# Side-chain swaps in a nanobody against a Vitis glutaredoxin domain-containing protein

This site on a glutaredoxin domain-containing protein from Vitis poses a mixed chemical problem. Aromatic side chains lie beside loops bearing both positive and negative charges, so a binder must cover nonpolar surface while compensating any polar groups it takes out of water.

Target sequence: MKCGITLTLFVLTASLCLPSSAAADHSSSDAAADFVKKTISSHKIAIFSKSYCPYCKRAKAVFKELNQVPYVVELDQREDGWNIQDALSGMVGRRTVPQVFINGKHIGGSDDTVEAYQSGDLAKLLGIAEEDSDDL

Starting nanobody (VHH) sequence: QVQLQESGGGLVQAGGSLRLSCAASGSIFRIFETDWDRQAPGKQRELVATIYINGIIRYADSVKGRFTISRDNAKNTVYLQMNSLKPEDTAVYYCNAKAGVSPIKLGDYWGQGTQVTVSS

Modelled complex:
Amino acid sequence: MKCGITLTLFVLTASLCLPSSAAADHSSSDAAADFVKKTISSHKIAIFSKSYCPYCKRAKAVFKELNQVPYVVELDQREDGWNIQDALSGMVGRRTVPQVFINGKHIGGSDDTVEAYQSGDLAKLLGIAEEDSDDL
Amino acid sequence: QVQLQESGGGLVQAGGSLRLSCAASGSIFRIFETDWDRQAPGKQRELVATIYINGIIRYADSVKGRFTISRDNAKNTVYLQMNSLKPEDTAVYYCNAKAGVSPIKLGDYWGQGTQVTVSS
């Protein structure tokens, strides 16, 4: 159920010498982080995706079933896709795709999206839920 | 189910060249992405180059213009041509494939790595 798994390696260094490449990487990371935050805040539905990924296609299909059009960022189609994926992983704690946001709230990946759809929670978040209030 | 085998590593003088190969075998429906990563002793693993199924290619800034990733679909093999090698390119190089064993099951597969050592 996972796309884009990355290995995490913990390395502890005692040196106070500055690595010369860190400043440039931080600049690119800041721009990508700003892009992620702006994308999440500017769109009702935002999906960070890879175009080939079956799990991403499944998440998109959920929104199609609800007649909703998500704003989709295809990381494999962008030059800055690596930077965006890194920034996103810092926010949500994993590097996998898809990552789905609704009204700024992190829903999760494909399984989380399907589960929210099946429970009716997704429709409520989108403001399209059938009223389950009683006509009784 | 998918096995990746790296080859082509070794010892080379600065300014030299090596070509790494990553051959994929096993039950493969489709390979969507192949990455080359490297890890020097005491350093974090870093992404070096990526080739996607649609042919889009990415390089890390540190290797751009010196390294070339390519693919031979008939052999299920991805190559990393490394030119103008520098001592800082010394690392274990790993290939990683995001590949399907079926239309709906995607896996993340790693090779065992191949050592590249660039002497000054």

All structures and effects on binding described here are computed predictions, not laboratory measurements. Residues are numbered sequentially along each chain, not by an antibody scheme. Each step is compared with the working design, the best so far, which at first is the starting nanobody.

## Step 1: L106R

Binder L106, in CDR3, rests against target Y55 and hydrogen bonds to it through the binder backbone. With L106R installed, the nanobody is predicted to be a far inferior binder. No reliable pose emerges, and L106 stays. A long, charged side chain probably suits this aromatic surface less well than leucine does.

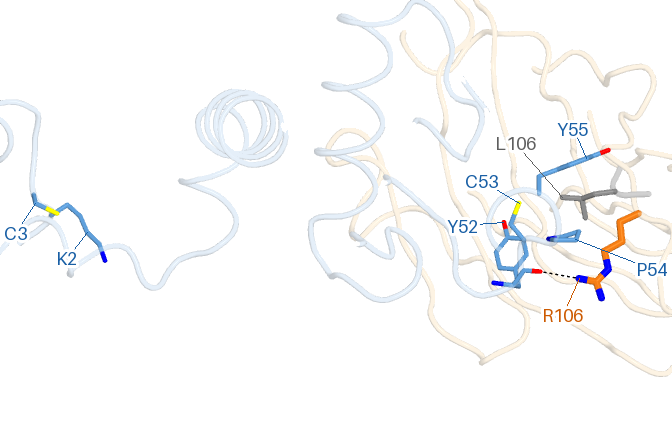
L106R is shown near target Y52, P54 and Y55, with the old side chain gray, the new one orange and target residues blue. In every panel, a dashed line is a polar contact in that particular model; some don't hold up in repeat predictions, and the text doesn't count them.

## Step 2: F32L/Y52R/L106N

Binder F32, in CDR1, touches target Y52. The binder's own Y52, in CDR2, lies against target Y52 and D76, while binder L106 meets target Y55. The variant's predicted grip is far looser than before. It has no dependable placement and is dropped. Lost aromatic and nonpolar packing is a plausible cause, but the swaps cannot be judged separately.

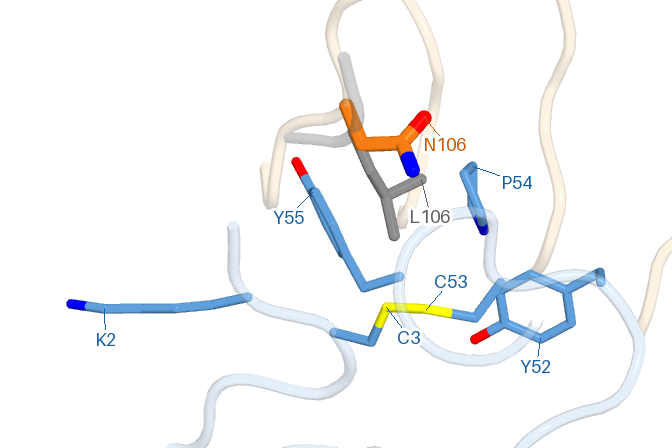
L106N is overlaid near target Y52, P54 and Y55.

## Step 3: Y52R

Arginine now replaces only the binder tyrosine that contacts target Y52 and D76. In the prediction, Y52R seems to hurt binding severely. The bound arrangement is uncertain, and tyrosine stays. The swap removes a ring and likely brings a positive charge close to target K50, which would repel it.

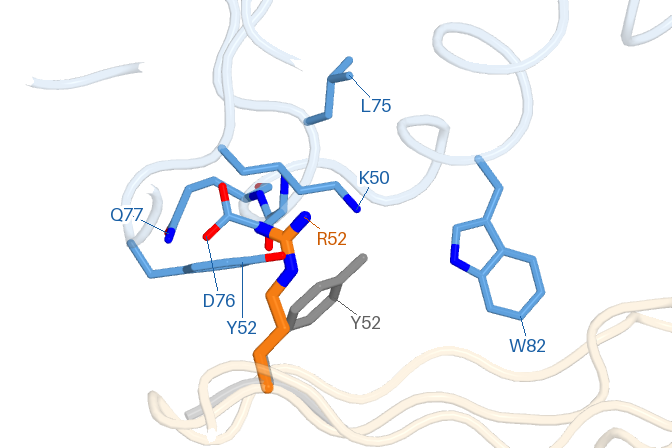
Binder Y52R is overlaid near target K50, Y52 and D76.

## Step 4: E33S

Binder E33, in CDR1, forms a salt bridge with target K50 and both hydrogen bonds to and lies against target Y52. What E33S does is sharply reduce predicted binding. No trustworthy complex results, so E33 is kept. Serine is uncharged and presumably too short to reach these partners.

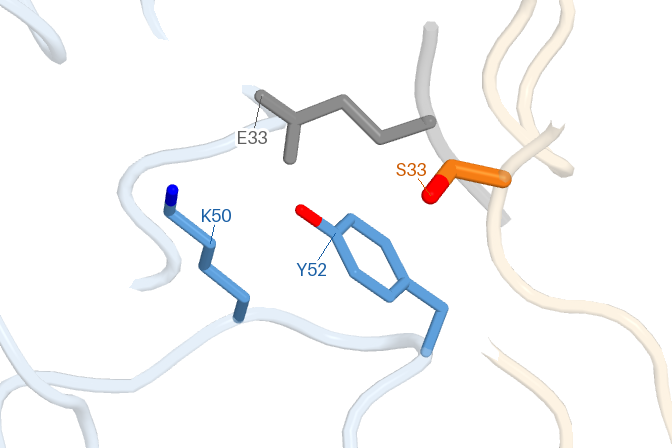
E33S is shown with target K50 and Y52.

## Step 5: F32Y/Y52E/R58G

Binder F32 contacts target Y52, and binder Y52 contacts target Y52 and D76. Binder R58, in CDR2, hydrogen bonds to the backbone of target R78 and lies along E79 and W82. With F32Y/Y52E/R58G installed, the nanobody is predicted to be a superior binder, and it becomes the working design.

The pose shifts. Binder Y32 still meets target Y52, E52 forms a salt bridge with target K50 and touches D76, and G58 only grazes target W82. Elsewhere, binder L47 gains contact with target R95, binder N54 hydrogen bonds to the target D76 backbone, and binder L106 stops packing against target Y55. Removing the arginine may let CDR2 settle differently, but this step isolates none of the swaps.

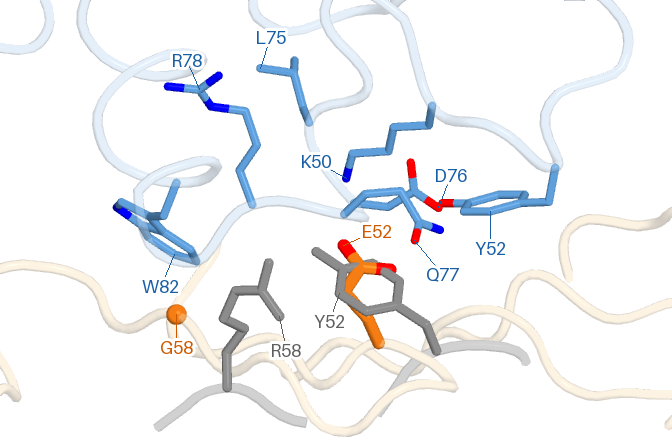
Binder Y52E and R58G are shown with target K50, D76, R78 and W82.

## Step 6: Y32K/G58F/L106I

In the working design, binder Y32 touches target Y52, G58 skims target W82, and L106 sits against target Y52 and P54. This variant's modelled hold is much weaker than before. It cannot be placed reliably and is set aside. The lost ring at 32, the bulk at 58 or the altered branching at 106 could each contribute.

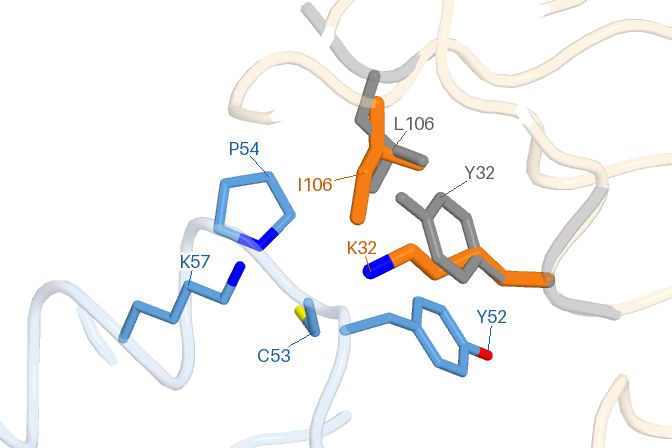
L106I and Y32K are overlaid near target Y52, P54 and K57.

## Step 7: I56A

Binder I56, in CDR2, lies across the target loop residues Q77, R78 and E79. Computationally, I56A appears to weaken binding greatly. No convincing pose remains, and I56 is retained. Even polar residues offer nonpolar methylene groups for packing, and alanine is probably too small to cover them.

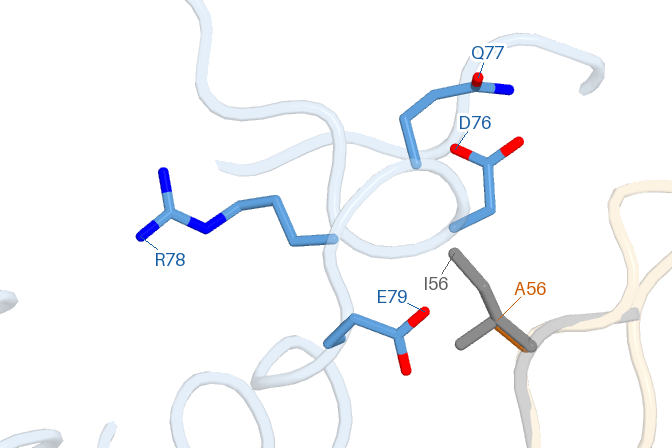
I56A is overlaid beside target D76, Q77, R78 and E79.

## Step 8: G58E

Binder G58 has no side chain and makes only marginal contact with target W82. The predicted effect of G58E is a large loss of binding. The complex is poorly defined, and glycine stays. Glutamate may crowd the tryptophan in the shifted pose, or the backbone may need glycine's flexibility.

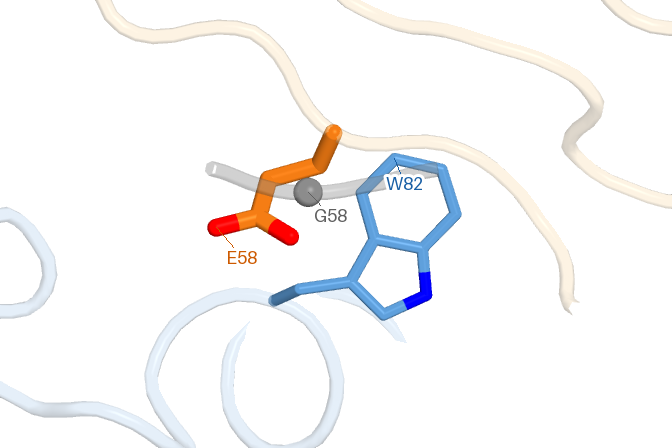
G58E is shown with target W82.

## Step 9: N54T

Binder N54, in CDR2, hydrogen bonds to the backbone of target D76. With N54T in place, the nanobody is expected to be a much poorer binder. Its position on the target is unresolved, so N54 remains. Threonine can also hydrogen bond, but its shorter, branched side chain probably cannot reproduce the amide's geometry.

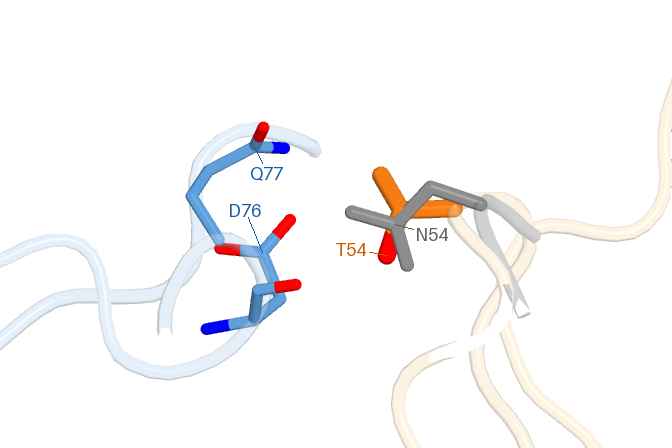
N54T is overlaid near target D76 and Q77.

## Step 10: G58T

Threonine replaces the binder glycine at the edge of target W82. The G58T variant's computed grip is far looser than before. It yields no reliable pose and is discarded. Because a modest, neutral side chain also fares badly, limited space or backbone strain seems a better explanation at this position than charge alone.

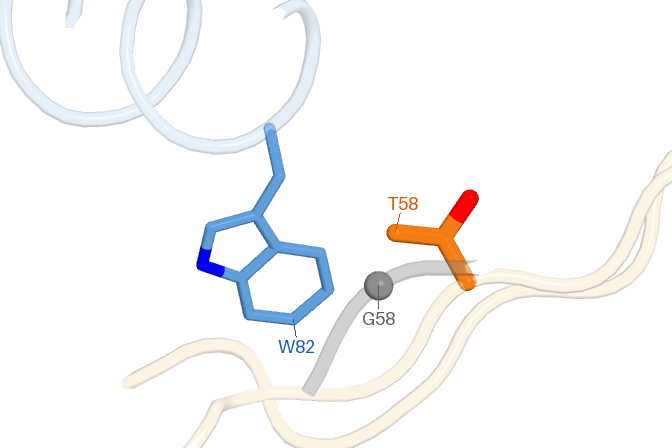
G58T is shown with target W82.

## Step 11: E33V

Binder E33 still pairs with target K50 and hydrogen bonds to target Y52. In the model, E33V seems to impair binding heavily. No clear docking emerges, and E33 stays. Valine can make neither polar interaction, which, together with the serine result, suggests that the carboxylate is what matters.

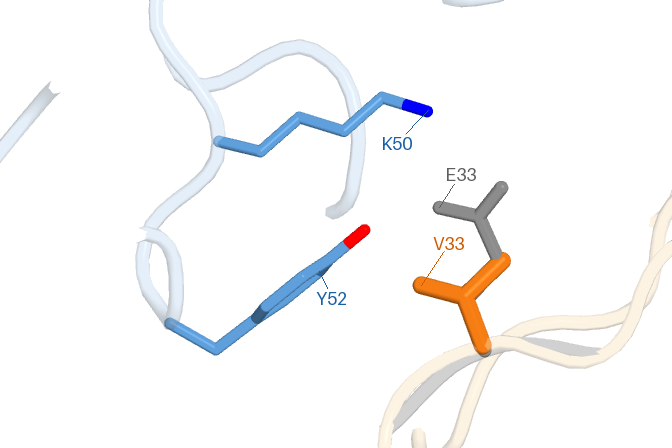
E33V is overlaid near target K50 and Y52.

## Step 12: G58F

Phenylalanine is now introduced on its own at binder G58, which brushes target W82. What G58F does is cut predicted binding steeply. F58 does lie against target W82, but the nanobody adopts a different pose, and the swap is not kept. The ring probably gains its local contact at the expense of the wider fit.

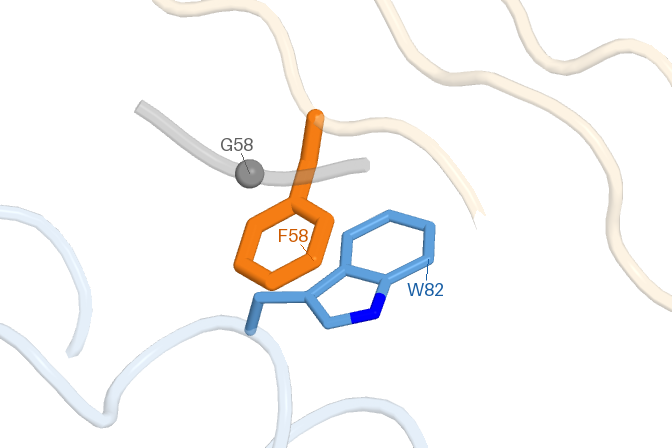
G58F is shown with target W82.

## Step 13: I57T

Binder I57, in CDR2, has no persistent contact with the target. With I57T installed, the nanobody is predicted to be a better binder, and the swap joins the working design. T57 makes no lasting contact either, so the contacts do not explain the gain. An indirect effect on the shape of CDR2 is possible.

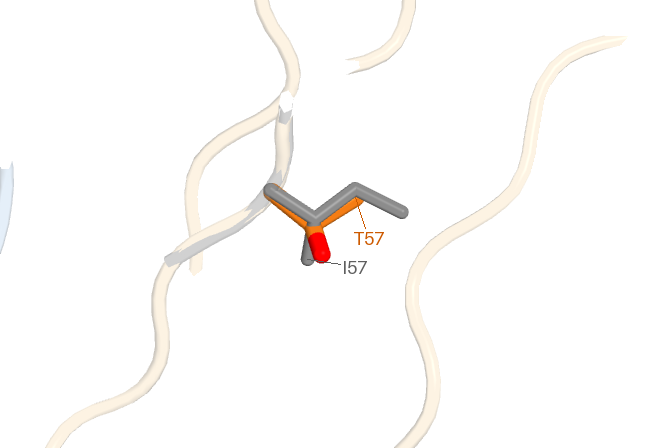
I57T is shown with no target residue close enough to be drawn.

## Step 14: Y32F/I56T/G58R

Binder Y32 meets target Y52, I56 covers target Q77 to E79, and G58 lightly touches target W82. The swaps at 32 and 58 restore the starting residues. The variant's predicted hold is much looser than before. It lacks a credible pose and is not carried forward. The result fits earlier losses from shrinking I56 or enlarging G58, though no swap is isolated here.

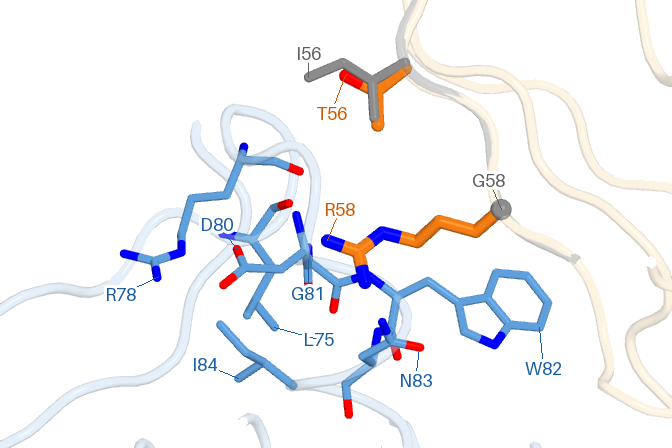
I56T and G58R are overlaid near target R78, W82 and N83.

## Step 15: Y32L/L106I/G107Y

Binder Y32 and L106 both contact target Y52, and L106 also reaches target P54. Binder G107, in CDR3, has no regular target partner. As modelled, the combination seems to hurt binding badly. The pose is indeterminate, and the working design stands. Packing around target Y52 may suffer, or tyrosine at 107 may distort CDR3.

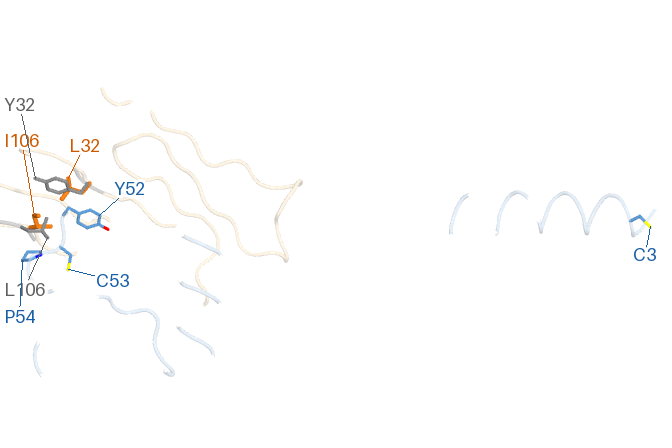
L106I and Y32L are shown with target Y52, C53 and P54.

## Step 16: E52Y

Binder E52 forms a salt bridge with target K50 and touches D76, and this swap restores the starting tyrosine. What E52Y does is strongly boost predicted binding, so it enters the working design.

Binder Y52 now lies against target K50 and D76, and binder E33 regains packing with target Y52. The ring probably fills this space better than glutamate, whose salt bridge may add little when E33 already pairs with K50. The gain in step 5 may therefore have come despite Y52E.

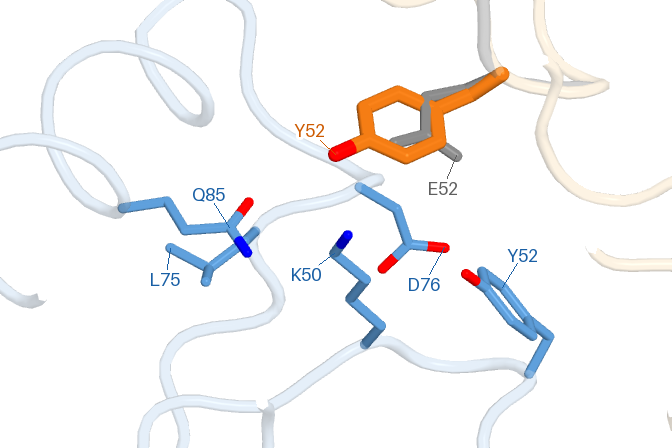
Binder E52Y is shown with target K50, Y52 and D76.

## F32Y/I57T/R58G and the needs of the site

The best design overall carries F32Y/I57T/R58G. It has a confidently modelled interface and is predicted to bind far better than the starting nanobody.

Final sequence: QVQLQESGGGLVQAGGSLRLSCAASGSIFRIYETDWDRQAPGKQRELVATIYINGITGYADSVKGRFTISRDNAKNTVYLQMNSLKPEDTAVYYCNAKAGVSPIKLGDYWGQGTQVTVSS

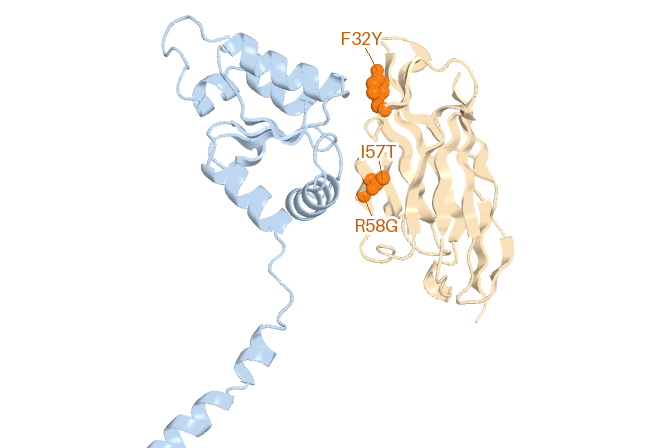
The whole final complex is shown with the target pale blue, the binder pale orange and the side chains changed by F32Y/I57T/R58G as orange spheres.

The predictions favor a glutamate at binder position 33 to engage target K50 and Y52, and a tyrosine at binder position 52 against target K50 and D76. Binder Y32, K98 and L106 gather around target Y52, with L106 extending to P54, although the preference at 32 is never tested alone. Along the target loop from D76 to E79, the favored side chains are an amide at binder 54 for the backbone hydrogen bond and a bulky aliphatic group at 56.

Target W82 is held by binder framework residue L47, by T50 and by a hydrogen bond from the Y59 backbone. Nearby, the predictions favor glycine at binder 58 and, for reasons the contacts leave open, threonine at 57. They disfavor arginine at 52 or 106, glutamate in place of tyrosine at 52, loss of the carboxylate at 33, threonine at 54, a smaller residue at 56, and an added side chain at 58, even one that reaches target W82.